The antibody Fv covered a loop of the target, an iron transporter from Pseudomonadota, together with the neighbouring strands, a surface that mixed charged side chains, nonpolar patches and exposed backbone. All structures and binding outcomes described here were computed, not measured.

Target: MVFSKYSSVATAAMAVVLLSGAATAGEIRIGDPVEKAGMKIAGVYLQAVLMDPENDICGPHTADIHLEADVHALKGNPNGLGKGEWVPYMNASYVLTKKGSDFKDAGPLVAMVANDGPHYGRNVKMAGPGTYHVVFTLQPPSANGMGHHVSKETGVAEWWAPITQEWDFDYVGSTGKKGGY

Starting design: VH: EVQLQESGPSLVKPSQTLSLTCSVTGDPASKYSISWIRKFPGNKLEYMGYIRYSGTTNYHPSLKSRISITRDTSKNQYYLQLNSVTTEDTATYYCASSGTAVWGAGTTVTVSS VL: DIVLTQSPATLSVTPGDSVSLSCRASQSVNYYLHWYQQKSHESPRLLIKYGSFSASGIPSRFSGSGSGTDFTLSINSVETEDFGMYFCQQSYSDPYTFGGGTKLEIK

The two are predicted to dock like this:
Amino acid sequence: MVFSKYSSVATAAMAVVLLSGAATAGEIRIGDPVEKAGMKIAGVYLQAVLMDPENDICGPHTADIHLEADVHALKGNPNGLGKGEWVPYMNASYVLTKKGSDFKDAGPLVAMVANDGPHYGRNVKMAGPGTYHVVFTLQPPSANGMGHHVSKETGVAEWWAPITQEWDFDYVGSTGKKGGY
Amino acid sequence: EVQLQESGPSLVKPSQTLSLTCSVTGDPASKYSISWIRKFPGNKLEYMGYIRYSGTTNYHPSLKSRISITRDTSKNQYYLQLNSVTTEDTATYYCASSGTAVWGAGTTVTVSS
Amino acid sequence: DIVLTQSPATLSVTPGDSVSLSCRASQSVNYYLHWYQQKSHESPRLLIKYGSFSASGIPSRFSGSGSGTDFTLSINSVETEDFGMYFCQQSYSDPYTFGGGTKLEIK
Repeated sequence: MVFSKYSSVATAAMAVVLLSGAATAGEIRIGDPVEKAGMKIAGVYLQAVLMDPENDICGPHTADIHLEADVHALKGNPNGLGKGEWVPYMNASYVLTKKGSDFKDAGPLVAMVANDGPHYGRNVKMAGPGTYHVVFTLQPPSANGMGHHVSKETGVAEWWAPITQEWDFDYVGSTGKKGGY
Repeated sequence: EVQLQESGPSLVKPSQTLSLTCSVTGDPASKYSISWIRKFPGNKLEYMGYIRYSGTTNYHPSLKSRISITRDTSKNQYYLQLNSVTTEDTATYYCASSGTAVWGAGTTVTVSS
Repeated sequence: DIVLTQSPATLSVTPGDSVSLSCRASQSVNYYLHWYQQKSHESPRLLIKYGSFSASGIPSRFSGSGSGTDFTLSINSVETEDFGMYFCQQSYSDPYTFGGGTKLEIK
């Protein structure tokens, strides 16, 4: 008696999630998004999140917010990215200051992925409620080794020069509620 | 701003348990992961371990059999226990907060018979 | 364990000199390298985090550079209050480790 069997593999279709760069539930926008160099650049924050890797200076990061730079291609992006496509391989960083204070914090924004897609983010300790100023510095994907075609038939534009983007925003503090502010 | 202060005995006999307290003021202790670090004679620093703000711990592998880090968030206090000490455990002991890396003033512990 | 090797062990300078302190990691720590100052009878003070970012309240004469395995702390125009010990620390991999330190002293 011969047993011949194919494993039945049910492949669940994955829904394609298009990221618009708008804030998701629980996210708070940092000013209005801007359009530069064929990209939509947005700042958001939400409650601090658990991350892997959790590493920080003196143990796992203790923070008040998760600060995000959301950067997605616009229609007609000259570097060959499709509309709404996340811009990968950037070297991103922030400087955060508080009005009327000597508070200053700066650090890298690290590429990571959440259930709503990839972003550049970091858990940040705030200096209480108040008006803050944030400066994002974005270096193009070539900073982390992404190449581009230069042939007439398949070429795209040169990578953009580093972008500085900044906003003022009000931070209202944490409510201590699970998942909220 | 968060402030940390270590306390405990300055002299412990070999084979006993070293017990230290880190008191947290100026901000709620439950917001911080707290680390214990020690500095040996000769300026060598050793990261002993930490307790997450969730209450779970991570210990240096060489200390794992002897170390315990615990807390009482109602008292804003964190605790270090180091069992079966030897003269090699003579050091200045610090607690430190994560992120901002605020250190306590340190407490010097001598292990001697 | 990731070993951090600091050099030189001692650096003797006159106030106003500019200096560089080295920290070399035995393997890549990406940007998880931090610098502390410890003056006599004080606790360590964070100066530079993540290779190149100043901690809050740190004078601009302190700067950091490097990533991966080779890191530098620079002090532009050393002041009398800068003398003391300097340590690097990695937080890339457990267990976190410290360098052996550099003593900055008056010539």

The prefixes H: and L: mark the binder's heavy and light chains, target residues have no prefix, and numbering is sequential along each chain.

The first candidate combined S to L at position H:98, Y to L at L:32 and Y to K at L:50. The serine had hydrogen-bonded to the P60 backbone, L:Y32 had rested against N55, and L:Y50 had bonded to D56 and R122 while covering I57 and P108. This binder was predicted to bind far less avidly than the start, which remained the working design. No reliable pose emerged, but lysine probably suited the neighbourhood of the positive R122 poorly.

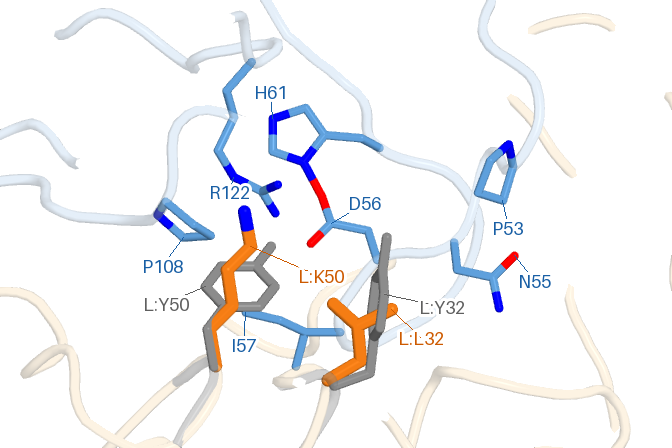
Y to K at L:50 and Y to L at L:32, overlaid on the earlier pose near N55, D56 and R122, with old side chains gray, new ones orange and target residues blue. Each close-up shows one of several predicted models, with close polar atoms joined by dashes; the discussion ignores those that don't recur across predictions.

Next came Y to R at H:53, S to R at L:91 and Y to F at L:92. H:Y53 had grazed T62, both light-chain residues had bonded to N55 through their backbones, and L:S91 had also contacted D56 and I57. The set hurt predicted binding badly and was dropped. The binder could not be placed confidently; arginine may have been too large for the serine's niche.

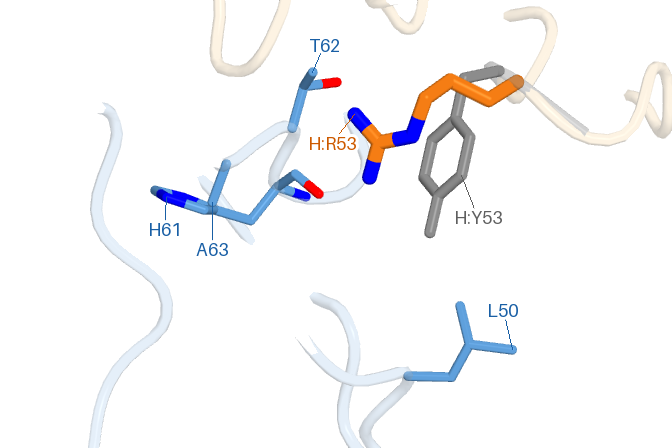
Y to R at H:53, overlaid on the earlier pose near H61 and T62.

The third candidate carried Y to F at H:50, Y to M at H:53 and Y to W at L:92. H:Y50 had bonded to E54 and lain against G59 and P60, while the other two had met T62 and N55, respectively. This binder engaged the target more tightly in the model and became the working design. H:F50 kept P60 without the E54 bond, H:M53 made no steady contact, and L:W92 preserved the backbone bond. Elsewhere, L:Y96 gained a hydrogen bond to N55. The H:50 hydroxyl seemed dispensable, though no single substitution could be credited.

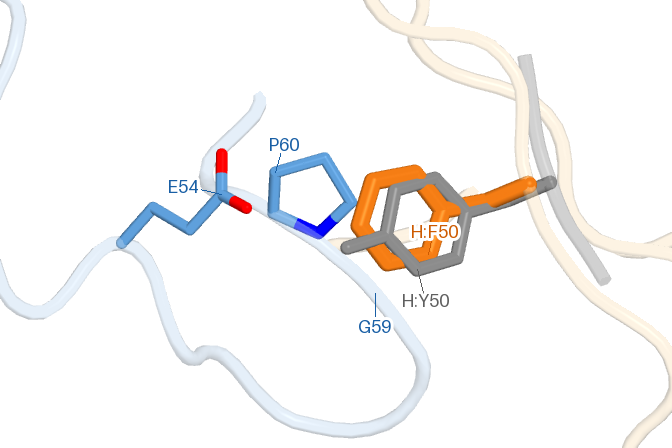
Y to F at H:50, beside E54, G59 and P60.

Y to E at L:32 and F to Y at L:53 altered one ring lying against N55 and another spanning S93, A106, G107 and P108. Together they greatly weakened predicted binding and were discarded. The pose was uncertain, but the acidic E54 and D56 might have repelled a glutamate.

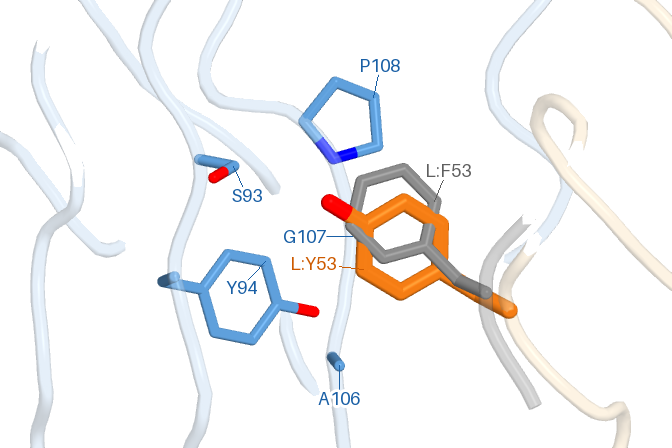
F to Y at L:53, beside S93, A106 and P108.

S to R at H:33 and Y to D at L:96 replaced a serine touching P60 and T62 and a tyrosine touching N55, C58 and G59. Their computed effect on binding, judged against the working design, was a large reduction, and neither was kept. With no dependable pose, crowding by arginine and loss of aromatic packing were only plausible explanations.

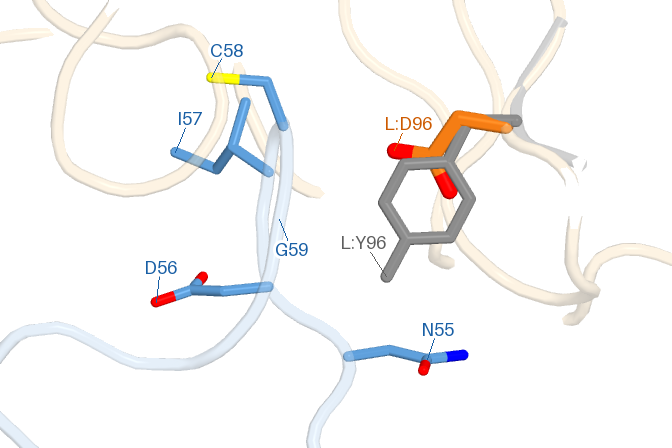
Y to D at L:96, overlaid on the earlier pose near N55, C58 and G59.

The sixth candidate paired G to L at H:99 with T to N at H:100 in the third heavy-chain loop. The glycine had only brushed D56, I57, P60 and T62, and the threonine had leaned on K125. Following these substitutions, the complex was predicted to be more stable, and both entered the working design. H:L99 packed against H61 and K125, H:N100 scarcely reached K125, and H:K31 and H:S33 gained backbone bonds to T62 and P60, respectively. Leucine plausibly filled spare space, although its contribution was not isolated.

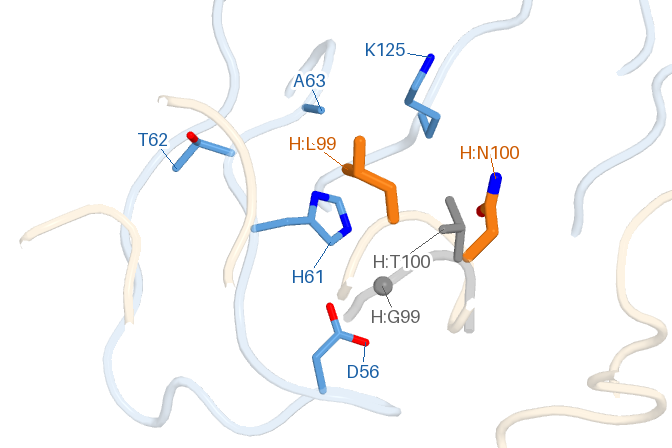
G to L at H:99 and T to N at H:100, beside H61 and K125.

A to G at H:101 and Y to F at L:32 trimmed a methyl group near I57 and C58 and a hydroxyl from the ring against N55. This binder was expected to bind far less avidly than the working design and was set aside. L:F32 still touched N55 and added V110, but the salt bridges from H:D27 to K125 and H:K31 to D64 disappeared. The local contacts did not explain so large a drop; perhaps glycine loosened its loop.

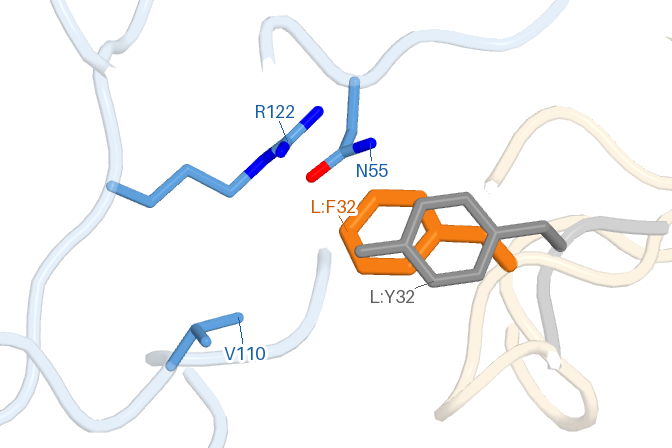
Y to F at L:32, beside N55, V110 and R122.

Then came Y to F at L:31, S to V at L:91 and Y to F at L:96. The tyrosines had contacted P108 and N55, respectively, and the serine had bonded to the D56 backbone. Modelled binding suffered severely, so the working design stood. No trustworthy pose resulted, but valine could not have supplied the serine's side-chain hydrogen bond, which may have mattered.

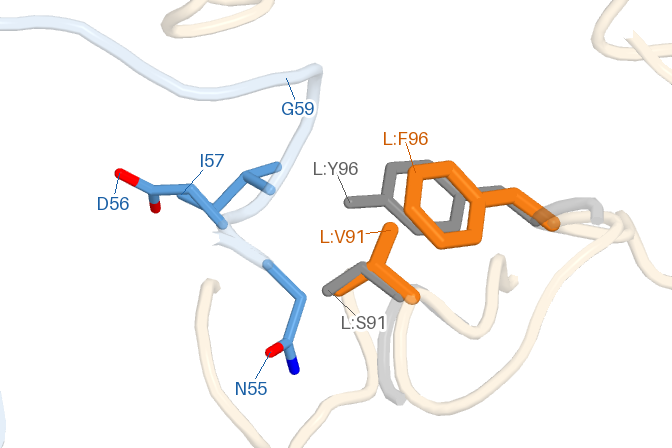
S to V at L:91 and Y to F at L:96, overlaid on the earlier pose near N55, D56 and I57.

The ninth candidate introduced S to I at H:33 and Y to I at L:32, where serine had held the P60 backbone and tyrosine had flanked N55. It was predicted to engage the target much less tightly than the working design and went no further. Its placement was unresolved, but branched isoleucine was probably a poor substitute for a small hydrogen-bond donor, a flat ring or both.

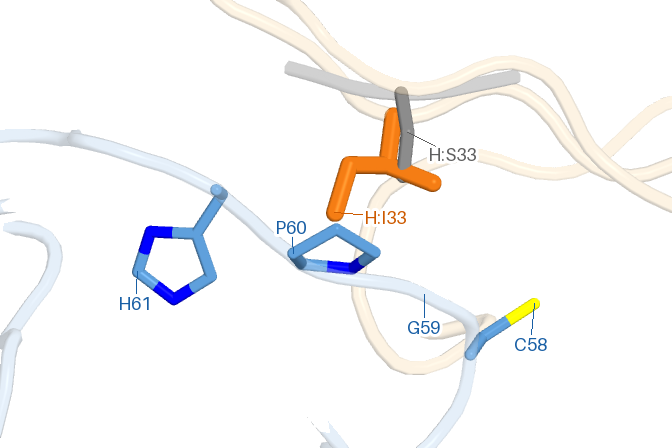
S to I at H:33, overlaid on the earlier pose near G59, P60 and H61.

R to Y at H:52, S to G at H:98 and L to T at H:99 changed residues that had, in turn, formed a salt bridge with E54, bonded to the P60 backbone and packed against H61 and K125. The trio sharply weakened computed binding and was not retained. H:Y52 hydrogen-bonded to E54, H:G98 to the C58 and G59 backbone, and H:T99 to D56, P60 and T62, while H:K31 lost its bridge to D64. The new hydrogen bonds apparently did not repay the loss of salt bridges and leucine packing.

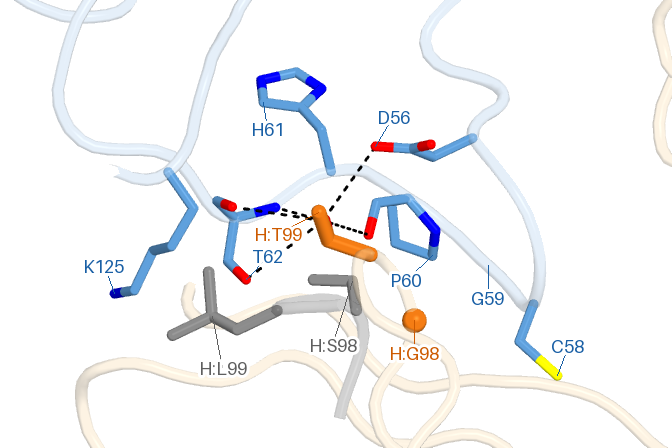
L to T at H:99 and S to G at H:98, beside D56, P60 and T62.

Y to P at H:32 and Y to T at L:50 removed one ring skimming P60 and H61 and another reaching D56, I57, P108 and R122. The predicted effect was a steep reduction in binding, leaving the working design unchanged. No pose was convincing, though threonine was probably too short to link loop and strands, and proline might have distorted its own loop.

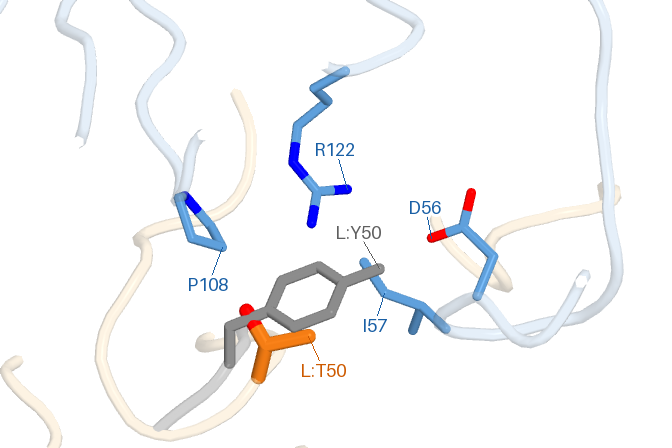
Y to T at L:50, overlaid on the earlier pose near D56, P108 and R122.

The twelfth candidate joined M to Y at H:53 with A to F at H:101. By then the methionine lay against P60 and H61, while the alanine barely reached I57 and C58. After these changes the modelled complex was far less stable, and both were rejected. The geometry was uncertain, but since the starting design had accommodated H:Y53, the bulky phenylalanine seemed the likelier cause.

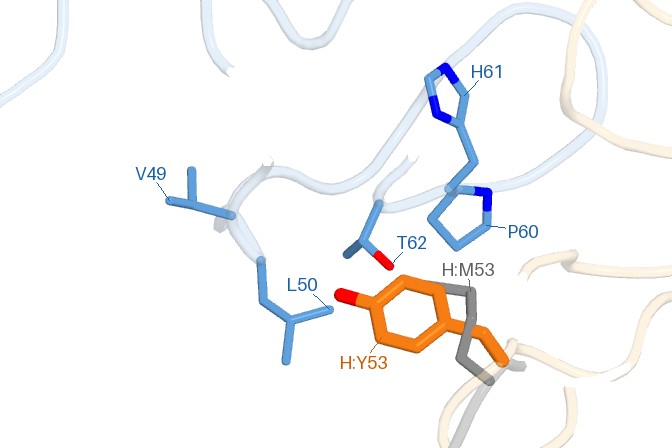
M to Y at H:53, overlaid on the earlier pose near P60, H61 and T62.

R to F at H:52, S to D at H:98 and N to S at H:100 replaced the partner of E54, a contact with G59 and P60, and a marginal neighbour of K125. This binder was expected to bind much less avidly than the working design and was abandoned. It had no reliable pose, but removing a positive charge and adding a negative one probably clashed with the acidic loop.

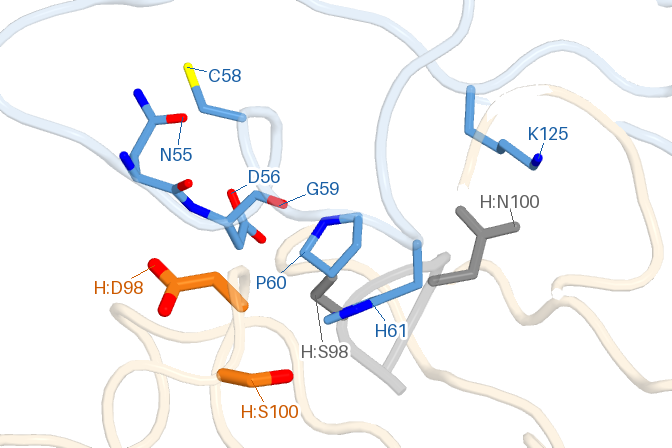
S to D at H:98 and N to S at H:100, beside D56, P60 and K125.

Another candidate brought K to H at H:31, Y to R at L:50 and F to Q at L:53. The lysine had paired with D64, and both rings had covered P108 and its surroundings. The combination hurt predicted binding greatly and was not adopted. New contacts could not be assigned, but a weakened salt bridge, lost aromatic packing and repulsion from R122 were all possible causes.

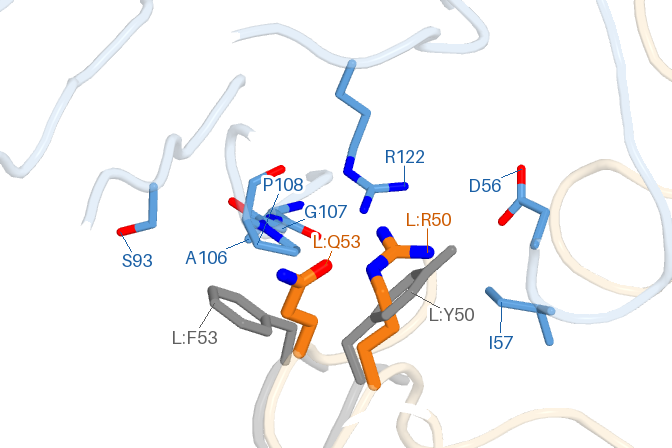
Y to R at L:50 and F to Q at L:53, overlaid on the earlier pose near P108 and R122.

The best design overall was therefore the sixth candidate, carrying H:F50, H:M53, H:L99, H:N100 and L:W92, and it was predicted to bind far better than the start.

Final design: VH: EVQLQESGPSLVKPSQTLSLTCSVTGDPASKYSISWIRKFPGNKLEYMGFIRMSGTTNYHPSLKSRISITRDTSKNQYYLQLNSVTTEDTATYYCASSLNAVWGAGTTVTVSS VL: DIVLTQSPATLSVTPGDSVSLSCRASQSVNYYLHWYQQKSHESPRLLIKYGSFSASGIPSRFSGSGSGTDFTLSINSVETEDFGMYFCQQSWSDPYTFGGGTKLEIK

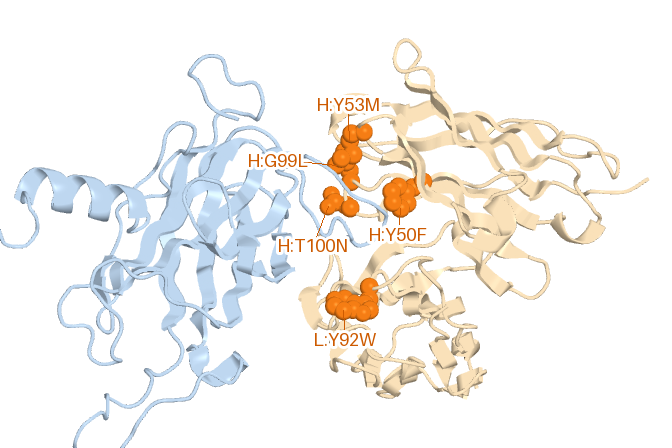
The final complex, with the target pale blue, the binder pale orange and side chains that differ from the start as orange spheres.

The predictions favored a binder that gripped the loop from E54 to T62 with small hydrogen-bonding side chains at H:33, H:98 and L:91, set tyrosines at L:32 and L:96 against N55, and covered the P108 region with L:Y50 and L:F53. They also favored nonpolar packing from H:50, H:53 and H:99 around P60 and H61, and salt bridges from H:R52 to E54, H:K31 to D64 and H:D27 to K125. Because substitutions always came in groups, these preferences remained inferences. The changes to avoid appeared to be enlarging the serines, replacing the light-chain rings at L:32, L:50, L:53 or L:96, altering H:A101 and adding negative charge beside the acidic loop.